# A nanobody interface on a Bacteroidota polyketide cyclase

A phenylalanine on a β-strand marks the site considered here, on a polyketide cyclase from Bacteroidota. Lysines follow it along the strand, while nearby loops and a helix present largely nonpolar side chains.

The target sequence is: MKKIETSITIEASAEQVWQVLTDFKAYPLWSPTIKHFERQPIEGKRCAVILENPDGFKIKMNPRFLCIDPNRELRWKGELLIPGIFDGEHYFILEQVGEGKVRLIQGELFSGLLIPFCKKLLLTTNHGFELFNKAIKQYVEQKD

The starting nanobody is: EVQLVESGGGLVQAGGSLRLSCVASGITVELHLLAWYRQPPGNERDWVATIMYDVTWYADSVKGRFTVSRDNAKNTLYLQMNSLEPEDTATYYCWDQPTDIWGQGTLVTVSS

Predicted complex (target, then binder):
């Protein structure tokens, strides 16, 4: 199993960041990497998600949403092809870190037989998380 | 419009080789996960091979005999099939993962 995890401090409340994270129809306006949710995500259900890496590589996932906990955690898990070959569990966690400041943690747990061979994908994914974090910070803070 | 068009199938004797092509339009093959599947007569589609970035992987039944590759300039996915066996007889399909679009297939028949 391989883990990628990034974080960024956003000058906003957890509620303000949560509202942007869960406005799934608005992602194309600001997100450089998570581009489209096929329908409104519901905890326990699948929803297709279109992802684009910084190099332009496009992937469609149909994850099951594991957690939609207001102002705290958004989490989903899916497989790229078949279970056990290339699986990903994606999460966002919000941590209050001061008055008007929240830490956004974005990560992914990779598992499956192919993960040891996917060095380029893992590096590109990490770069994509950093770009996403900067974009959501900018988008949230400009709405102040 | 996304389209995938397979070609290169035909009749070949056991031990022979074929190269299948899948010409894509509406997508860039370099930037997509692509796969080959095959459907033997009277059976379900079976996964054959996948290419994603520089990573390729194969079903155990074809490992060492088949090679998936692409030519980015021609926007084409290939399947080189060597040491063909009668069990390889099937209609071969290419598949684009992000769009879930399939080609129409090309028939490969391997005679004894």

Numbering is sequential along each chain and follows no antibody scheme. However plausible they seem, the structures and binding effects described here are all computed, and none has been measured.

In the starting model, the nanobody's CDR1 and CDR2 meet that phenylalanine, Phe57, while CDR3 lies against target Lys58 and Lys60. Each mutant is compared with the baseline, the best design up to that point.

## CDR3 on the strand and CDR2 beside Asp55

The first mutant has asparagine in place of nanobody Gln97, a CDR3 residue that rests against target Lys60 and hydrogen-bonds to its backbone. Predicted binding is far weaker, and no reliable bound structure emerges. Asparagine keeps the amide but is a carbon shorter, so in this setting it may reach the strand less easily.

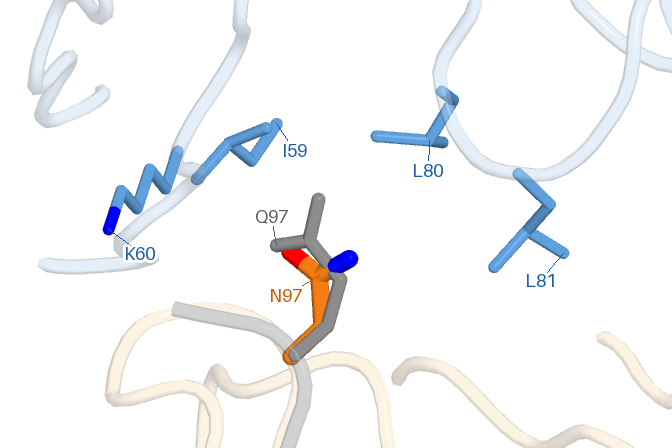
Asparagine (orange) in place of Gln97 (gray), superimposed on the baseline pose, with target Ile59, Lys60, Leu80 and Leu81 in blue. Throughout, dashed lines are the polar contacts of just the one model drawn; the text goes by what most predictions agree on, which may be fewer bonds.

The adjacent nanobody residue, Pro98, lies against target Lys58. Alanine in its place is expected to reduce affinity greatly. The mutant cannot be placed with confidence, but a lone methyl group plausibly offers too little surface to the lysine's hydrocarbon stem.

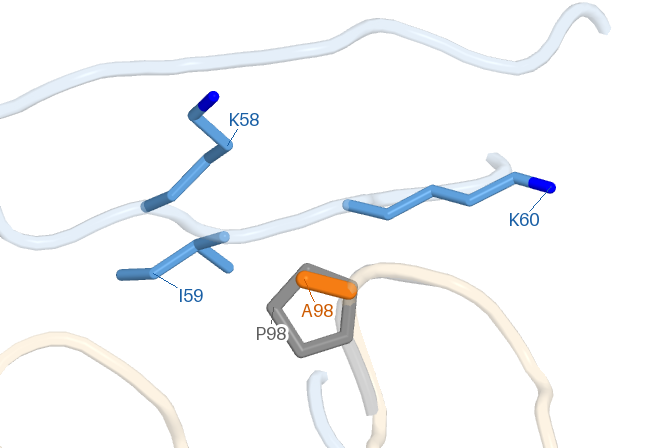
Alanine in place of Pro98, overlaid on the baseline pose beside target Lys58, Ile59 and Lys60.

In CDR2, Tyr53 hydrogen-bonds to target Asn53 and Asp55 and touches Asp55, Phe57, Lys120 and Leu121. With lysine in place of Tyr53, predicted binding is weaker. The lysine forms a salt bridge with Asp55 and still meets Phe57, but loses Asn53 and the helix residues. The charge pair apparently does not repay the loss of a broad ring and its hydroxyl.

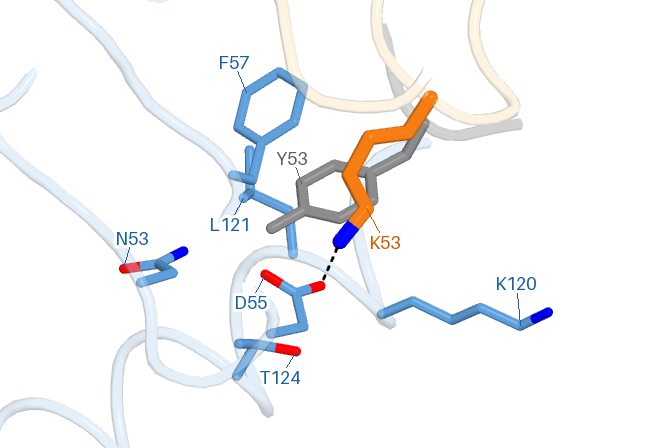
Lysine in place of Tyr53, among target Asn53, Asp55, Phe57, Lys120 and Leu121.

Methionine in place of nanobody Gln97 exchanges the amide that bonds to the target's Lys60 backbone for a thioether. A large loss of affinity is predicted, with no dependable pose. Methionine has similar reach, but its side chain cannot donate a hydrogen bond, which may account for the loss.

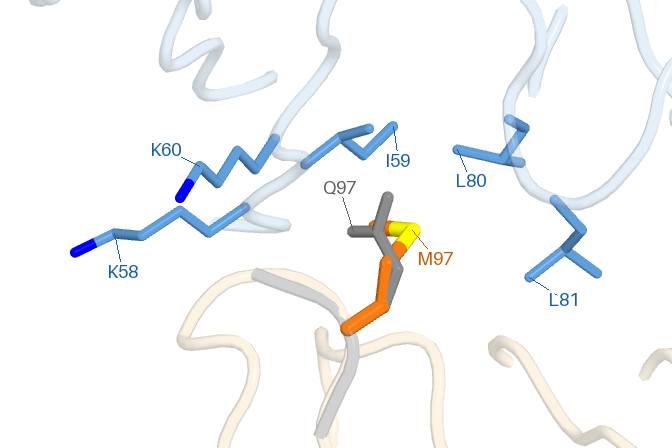
Methionine in place of Gln97, set on the baseline pose near target Lys58, Ile59, Lys60 and Leu80.

## CDR1 against Phe57 and Leu80

Nanobody Leu31 covers target Gly56 and Phe57, and its backbone hydrogen-bonds to that of Lys58. Lysine in place of Leu31 leaves predicted binding essentially unchanged, and the baseline retains leucine. The lysine keeps the backbone pairing and the Gly56 contact and adds a hydrogen bond to the Asp55 backbone, while nanobody Leu33 takes over its contact with Phe57. These gains and losses seem to cancel.

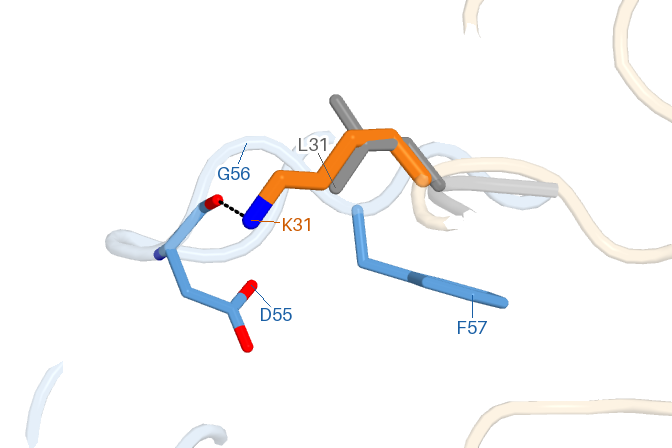
Lysine in place of Leu31, beside target Asp55, Gly56 and Phe57.

Asparagine in place of nanobody Leu33 alters the side chain that meets target Leu80. Predicted binding is much weaker. The bound arrangement is uncertain, though a polar amide is probably a poor partner for leucine, which offers nothing to replace its hydrogen bonds with water.

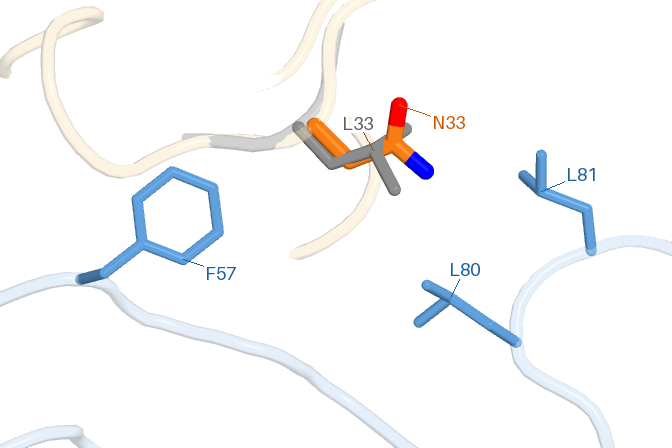
Asparagine in place of Leu33, superimposed on the baseline pose with target Phe57, Leu80 and Leu81.

Further along the same target strand, tyrosine in place of nanobody Pro98 changes the partner of Lys58. This mutation is expected to reduce affinity sharply, and it yields no trustworthy complex. A long aromatic side chain may be more than the space between CDR3 and the strand can hold.

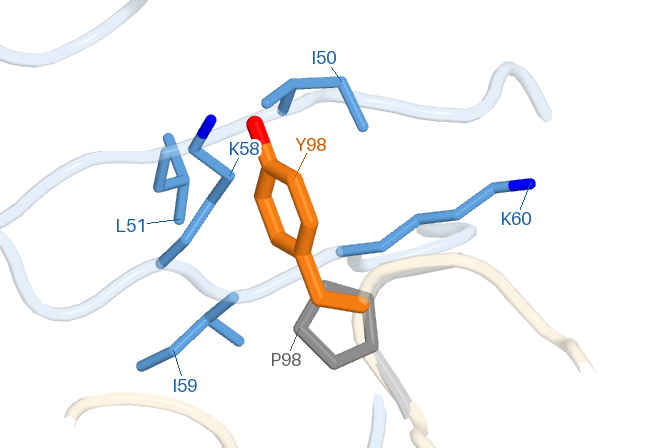
Tyrosine in place of Pro98, overlaid on the baseline pose near target Ile50, Lys58, Ile59 and Lys60.

Back in CDR1, lysine in place of Leu33 sets a flexible, charged chain where leucine touches target Leu80. Modelled binding is far weaker, and the nanobody's position is unresolved. The cost of shielding a charge from water beside a nonpolar loop is a likely cause.

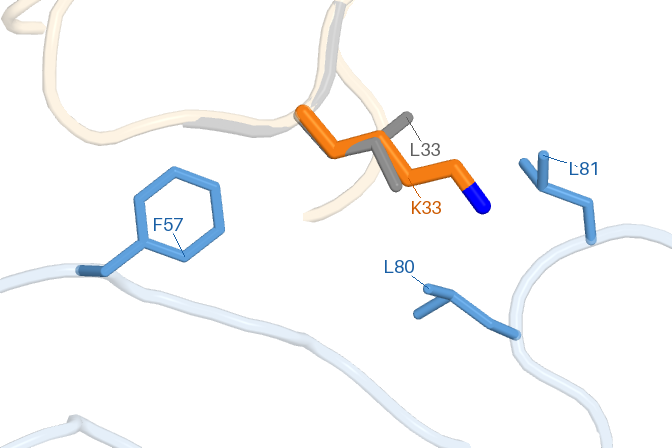
Lysine in place of Leu33, set on the baseline pose with target Phe57, Leu80 and Leu81.

Tyrosine in place of nanobody Leu31 brings a phenol ring to the position over target Gly56 and Phe57. Expected affinity falls steeply. No reliable contacts can be read, but a rigid ring might disturb the close backbone pairing with Lys58.

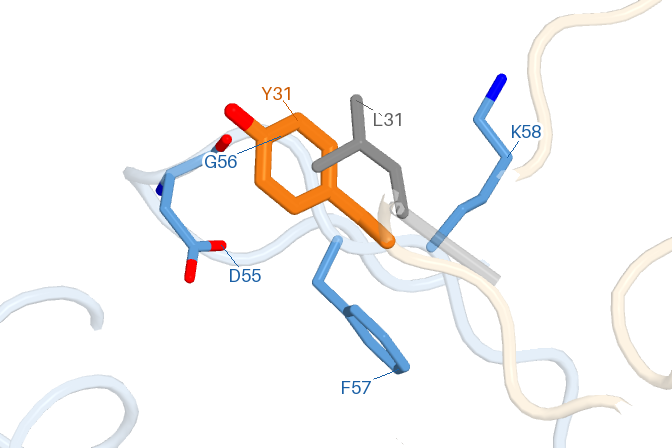
Tyrosine in place of Leu31, superimposed on the baseline pose along target Asp55, Gly56, Phe57 and Lys58.

Phenylalanine in place of Leu31 offers the same target residues, Gly56 and Phe57, a ring without the hydroxyl. Predicted binding is again far weaker, with no settled pose. Since flexible lysine is tolerated here, the shape and bulk of the ring are a likelier difficulty than polarity.

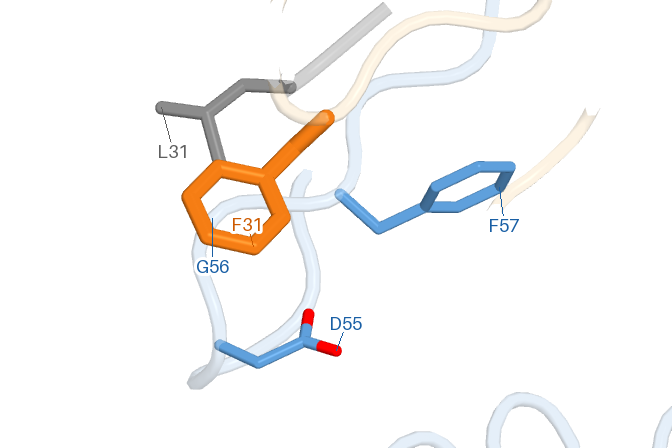
Phenylalanine in place of Leu31, near target Asp55, Gly56 and Phe57.

Arginine in place of nanobody Leu33 introduces a guanidinium group at the contact with target Leu80. It is expected to reduce affinity severely, and its contacts cannot be assigned. Together with asparagine and lysine, it suggests that this patch accepts polar groups poorly. The starting design remains the baseline.

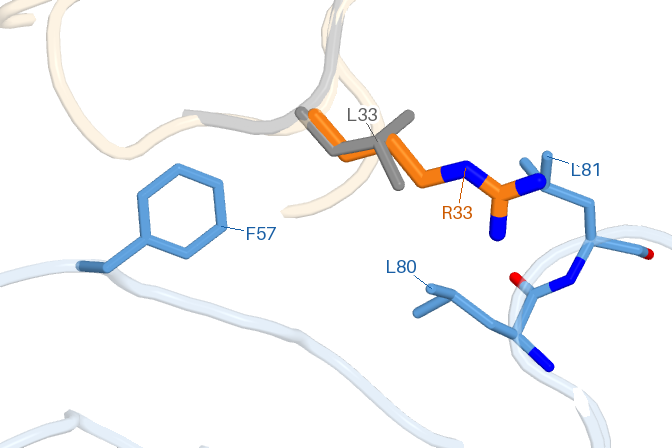
Arginine in place of Leu33, overlaid on the baseline pose with target Phe57, Leu80 and Leu81.

## From the Leu114 patch to the Lys60 backbone

Trp57 of the nanobody's CDR2 spans target Leu81, Ile85 and Leu114. With alanine in place of Trp57, predicted binding is stronger, and this mutant becomes the baseline. Alanine touches only Leu114, but nanobody Val55 now reaches target Leu114 and Phe117, while Tyr53 loses its hydrogen bond to target Asn53. Removing the bulky indole may let CDR2 settle closer to the helix.

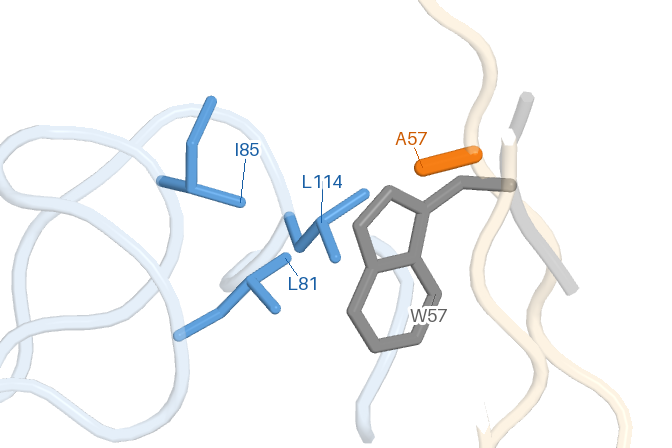
Alanine in place of Trp57, facing target Leu81, Ile85 and Leu114.

In this baseline, nanobody Gln97 hydrogen-bonds to the backbones of target Lys60 and Leu80. Asparagine in place of Gln97 is now expected to enhance affinity, and it is carried forward with Ala57. Asn97 gives up Leu80 but keeps the Lys60 bond and lies against that residue. Elsewhere, nanobody Leu33 gains target Phe57, and Tyr53 regains its bond to target Asn53. The same mutation fares very poorly alongside Trp57, so Ala57 may shift the nanobody enough for the shorter amide to fit.

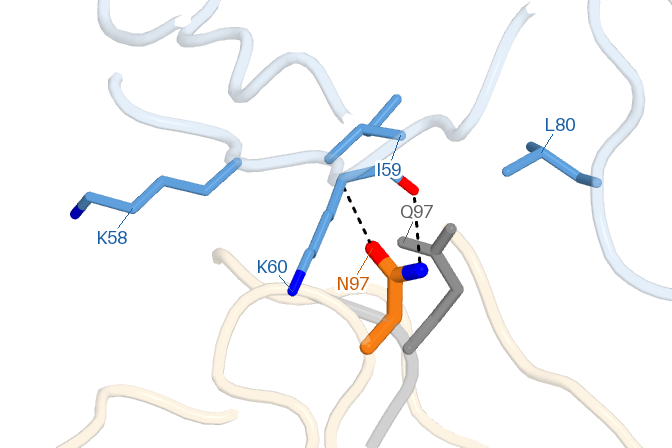
Asparagine in place of Gln97, beside target Lys58, Ile59, Lys60 and Leu80.

## Along the strand from Asp55 to Lys60

Histidine in place of nanobody Tyr53 changes the ring that links target Asn53, Asp55 and Phe57 with Lys120 and Leu121 of the helix. Predicted binding is weaker. Histidine retains only Phe57, and nanobody Leu31 loses its own contact with that residue. Like lysine, the smaller ring seems unable to serve the polar residues and the helix at once.

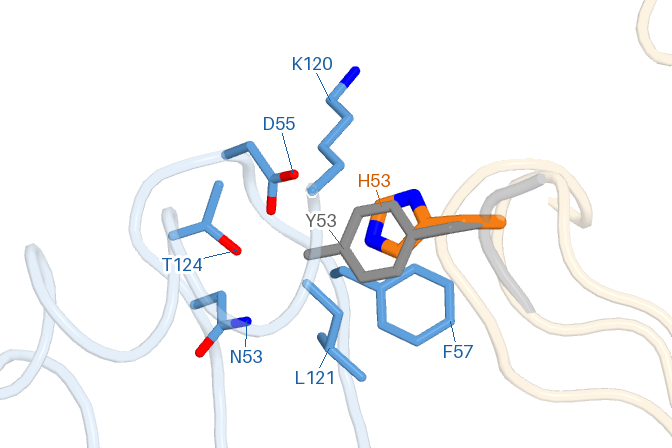
Histidine in place of Tyr53, among target Asn53, Asp55, Phe57, Lys120 and Leu121.

Asp100 in CDR3 only grazes target Lys60. Glutamine in its place is expected to reduce affinity greatly, and no convincing complex results. So slight a contact does not explain the effect, although the aspartate might attract the lysine from a distance or help shape CDR3.

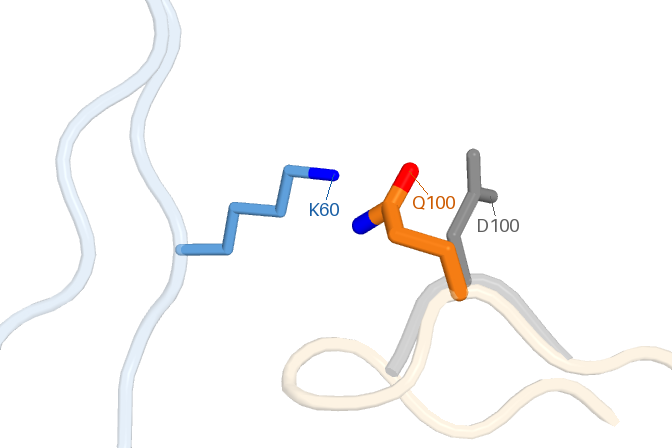
Glutamine in place of Asp100, set on the baseline pose near target Lys60.

Isoleucine in place of nanobody Leu33 moves the branch point of a side chain that now touches target Phe57 and Leu80. Modelled binding is weaker, so leucine stays. Isoleucine keeps these partners and adds Ile59, so the contacts alone do not account for the result. Branching next to the backbone may fit this position less comfortably.

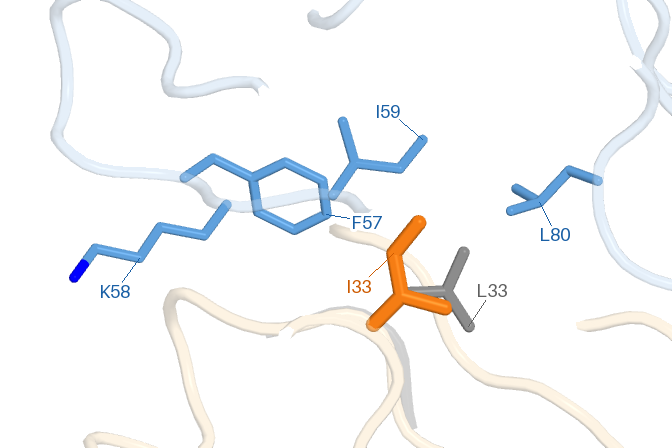
Isoleucine in place of Leu33, with target Phe57, Lys58, Ile59 and Leu80.

Valine in place of nanobody Pro98 substitutes a branched side chain for the ring resting on target Lys58. The mutation is expected to enhance affinity and joins the baseline. Valine extends the contact across Lys58, Ile59 and Lys60. Alanine and tyrosine, though tested in the starting design, suggest by comparison that an intermediate nonpolar size suits this stretch of strand.

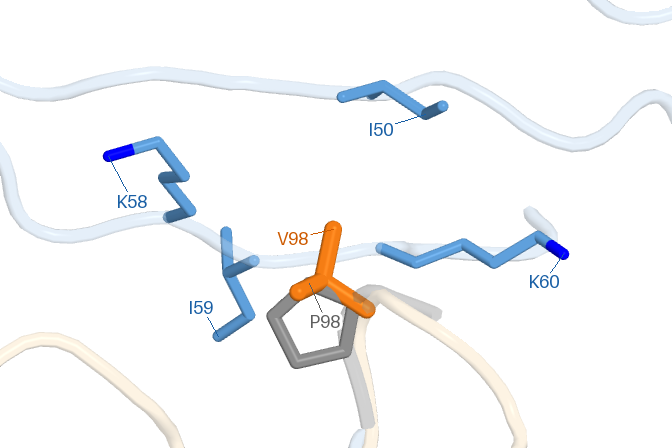
Valine in place of Pro98, near target Ile50, Lys58, Ile59 and Lys60.

## The interface as a whole

The best design has alanine in place of Trp57, asparagine in place of Gln97 and valine in place of Pro98. Its predicted binding is far stronger than that of the starting nanobody, and its interface is modelled with confidence.

Its sequence is: EVQLVESGGGLVQAGGSLRLSCVASGITVELHLLAWYRQPPGNERDWVATIMYDVTAYADSVKGRFTVSRDNAKNTLYLQMNSLEPEDTATYYCWDNVTDIWGQGTLVTVSS

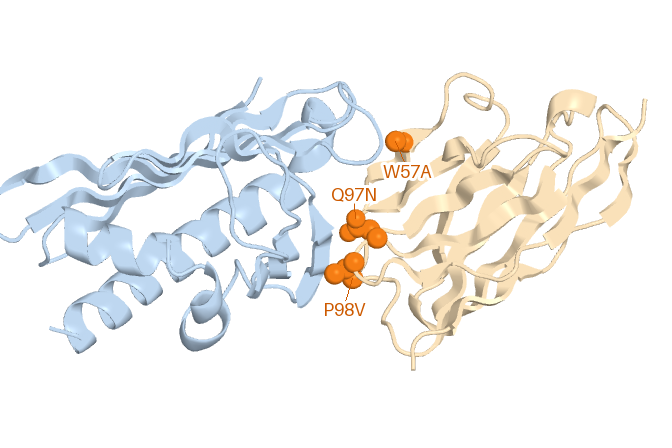
The final complex, with the target in pale blue, the nanobody in pale orange and its mutated side chains Ala57, Asn97 and Val98 as orange spheres.

Along the target strand, the predictions favor hydrogen bonds to the backbone combined with side chains of moderate size. Nanobody position 31 pairs with the Lys58 backbone and accepts leucine or lysine, but neither aromatic tried. Position 97 favors an amide directed at the Lys60 backbone, with asparagine preferred only once Ala57 is present. Position 98 does best with valine, whereas alanine appears too small and tyrosine too large. Asp100 is best retained despite its marginal contact.

Toward the target's loops and helix, the models favor leucine at nanobody position 33 against Leu80, where polar and charged residues fare very poorly and even isoleucine falls short. Tyrosine at position 53 joins polar bonding to broad nonpolar contact in a way that lysine and histidine do not reproduce. At position 57, small alanine is preferred to tryptophan, with Val55 covering target Leu114, Phe117 and Cys118. Nanobody Met52 against Phe57, Phe86 and Leu121, and Trp47 and Thr50 against Leu81, complete the modelled surface, although alternatives to these residues and to Val55 remain untested.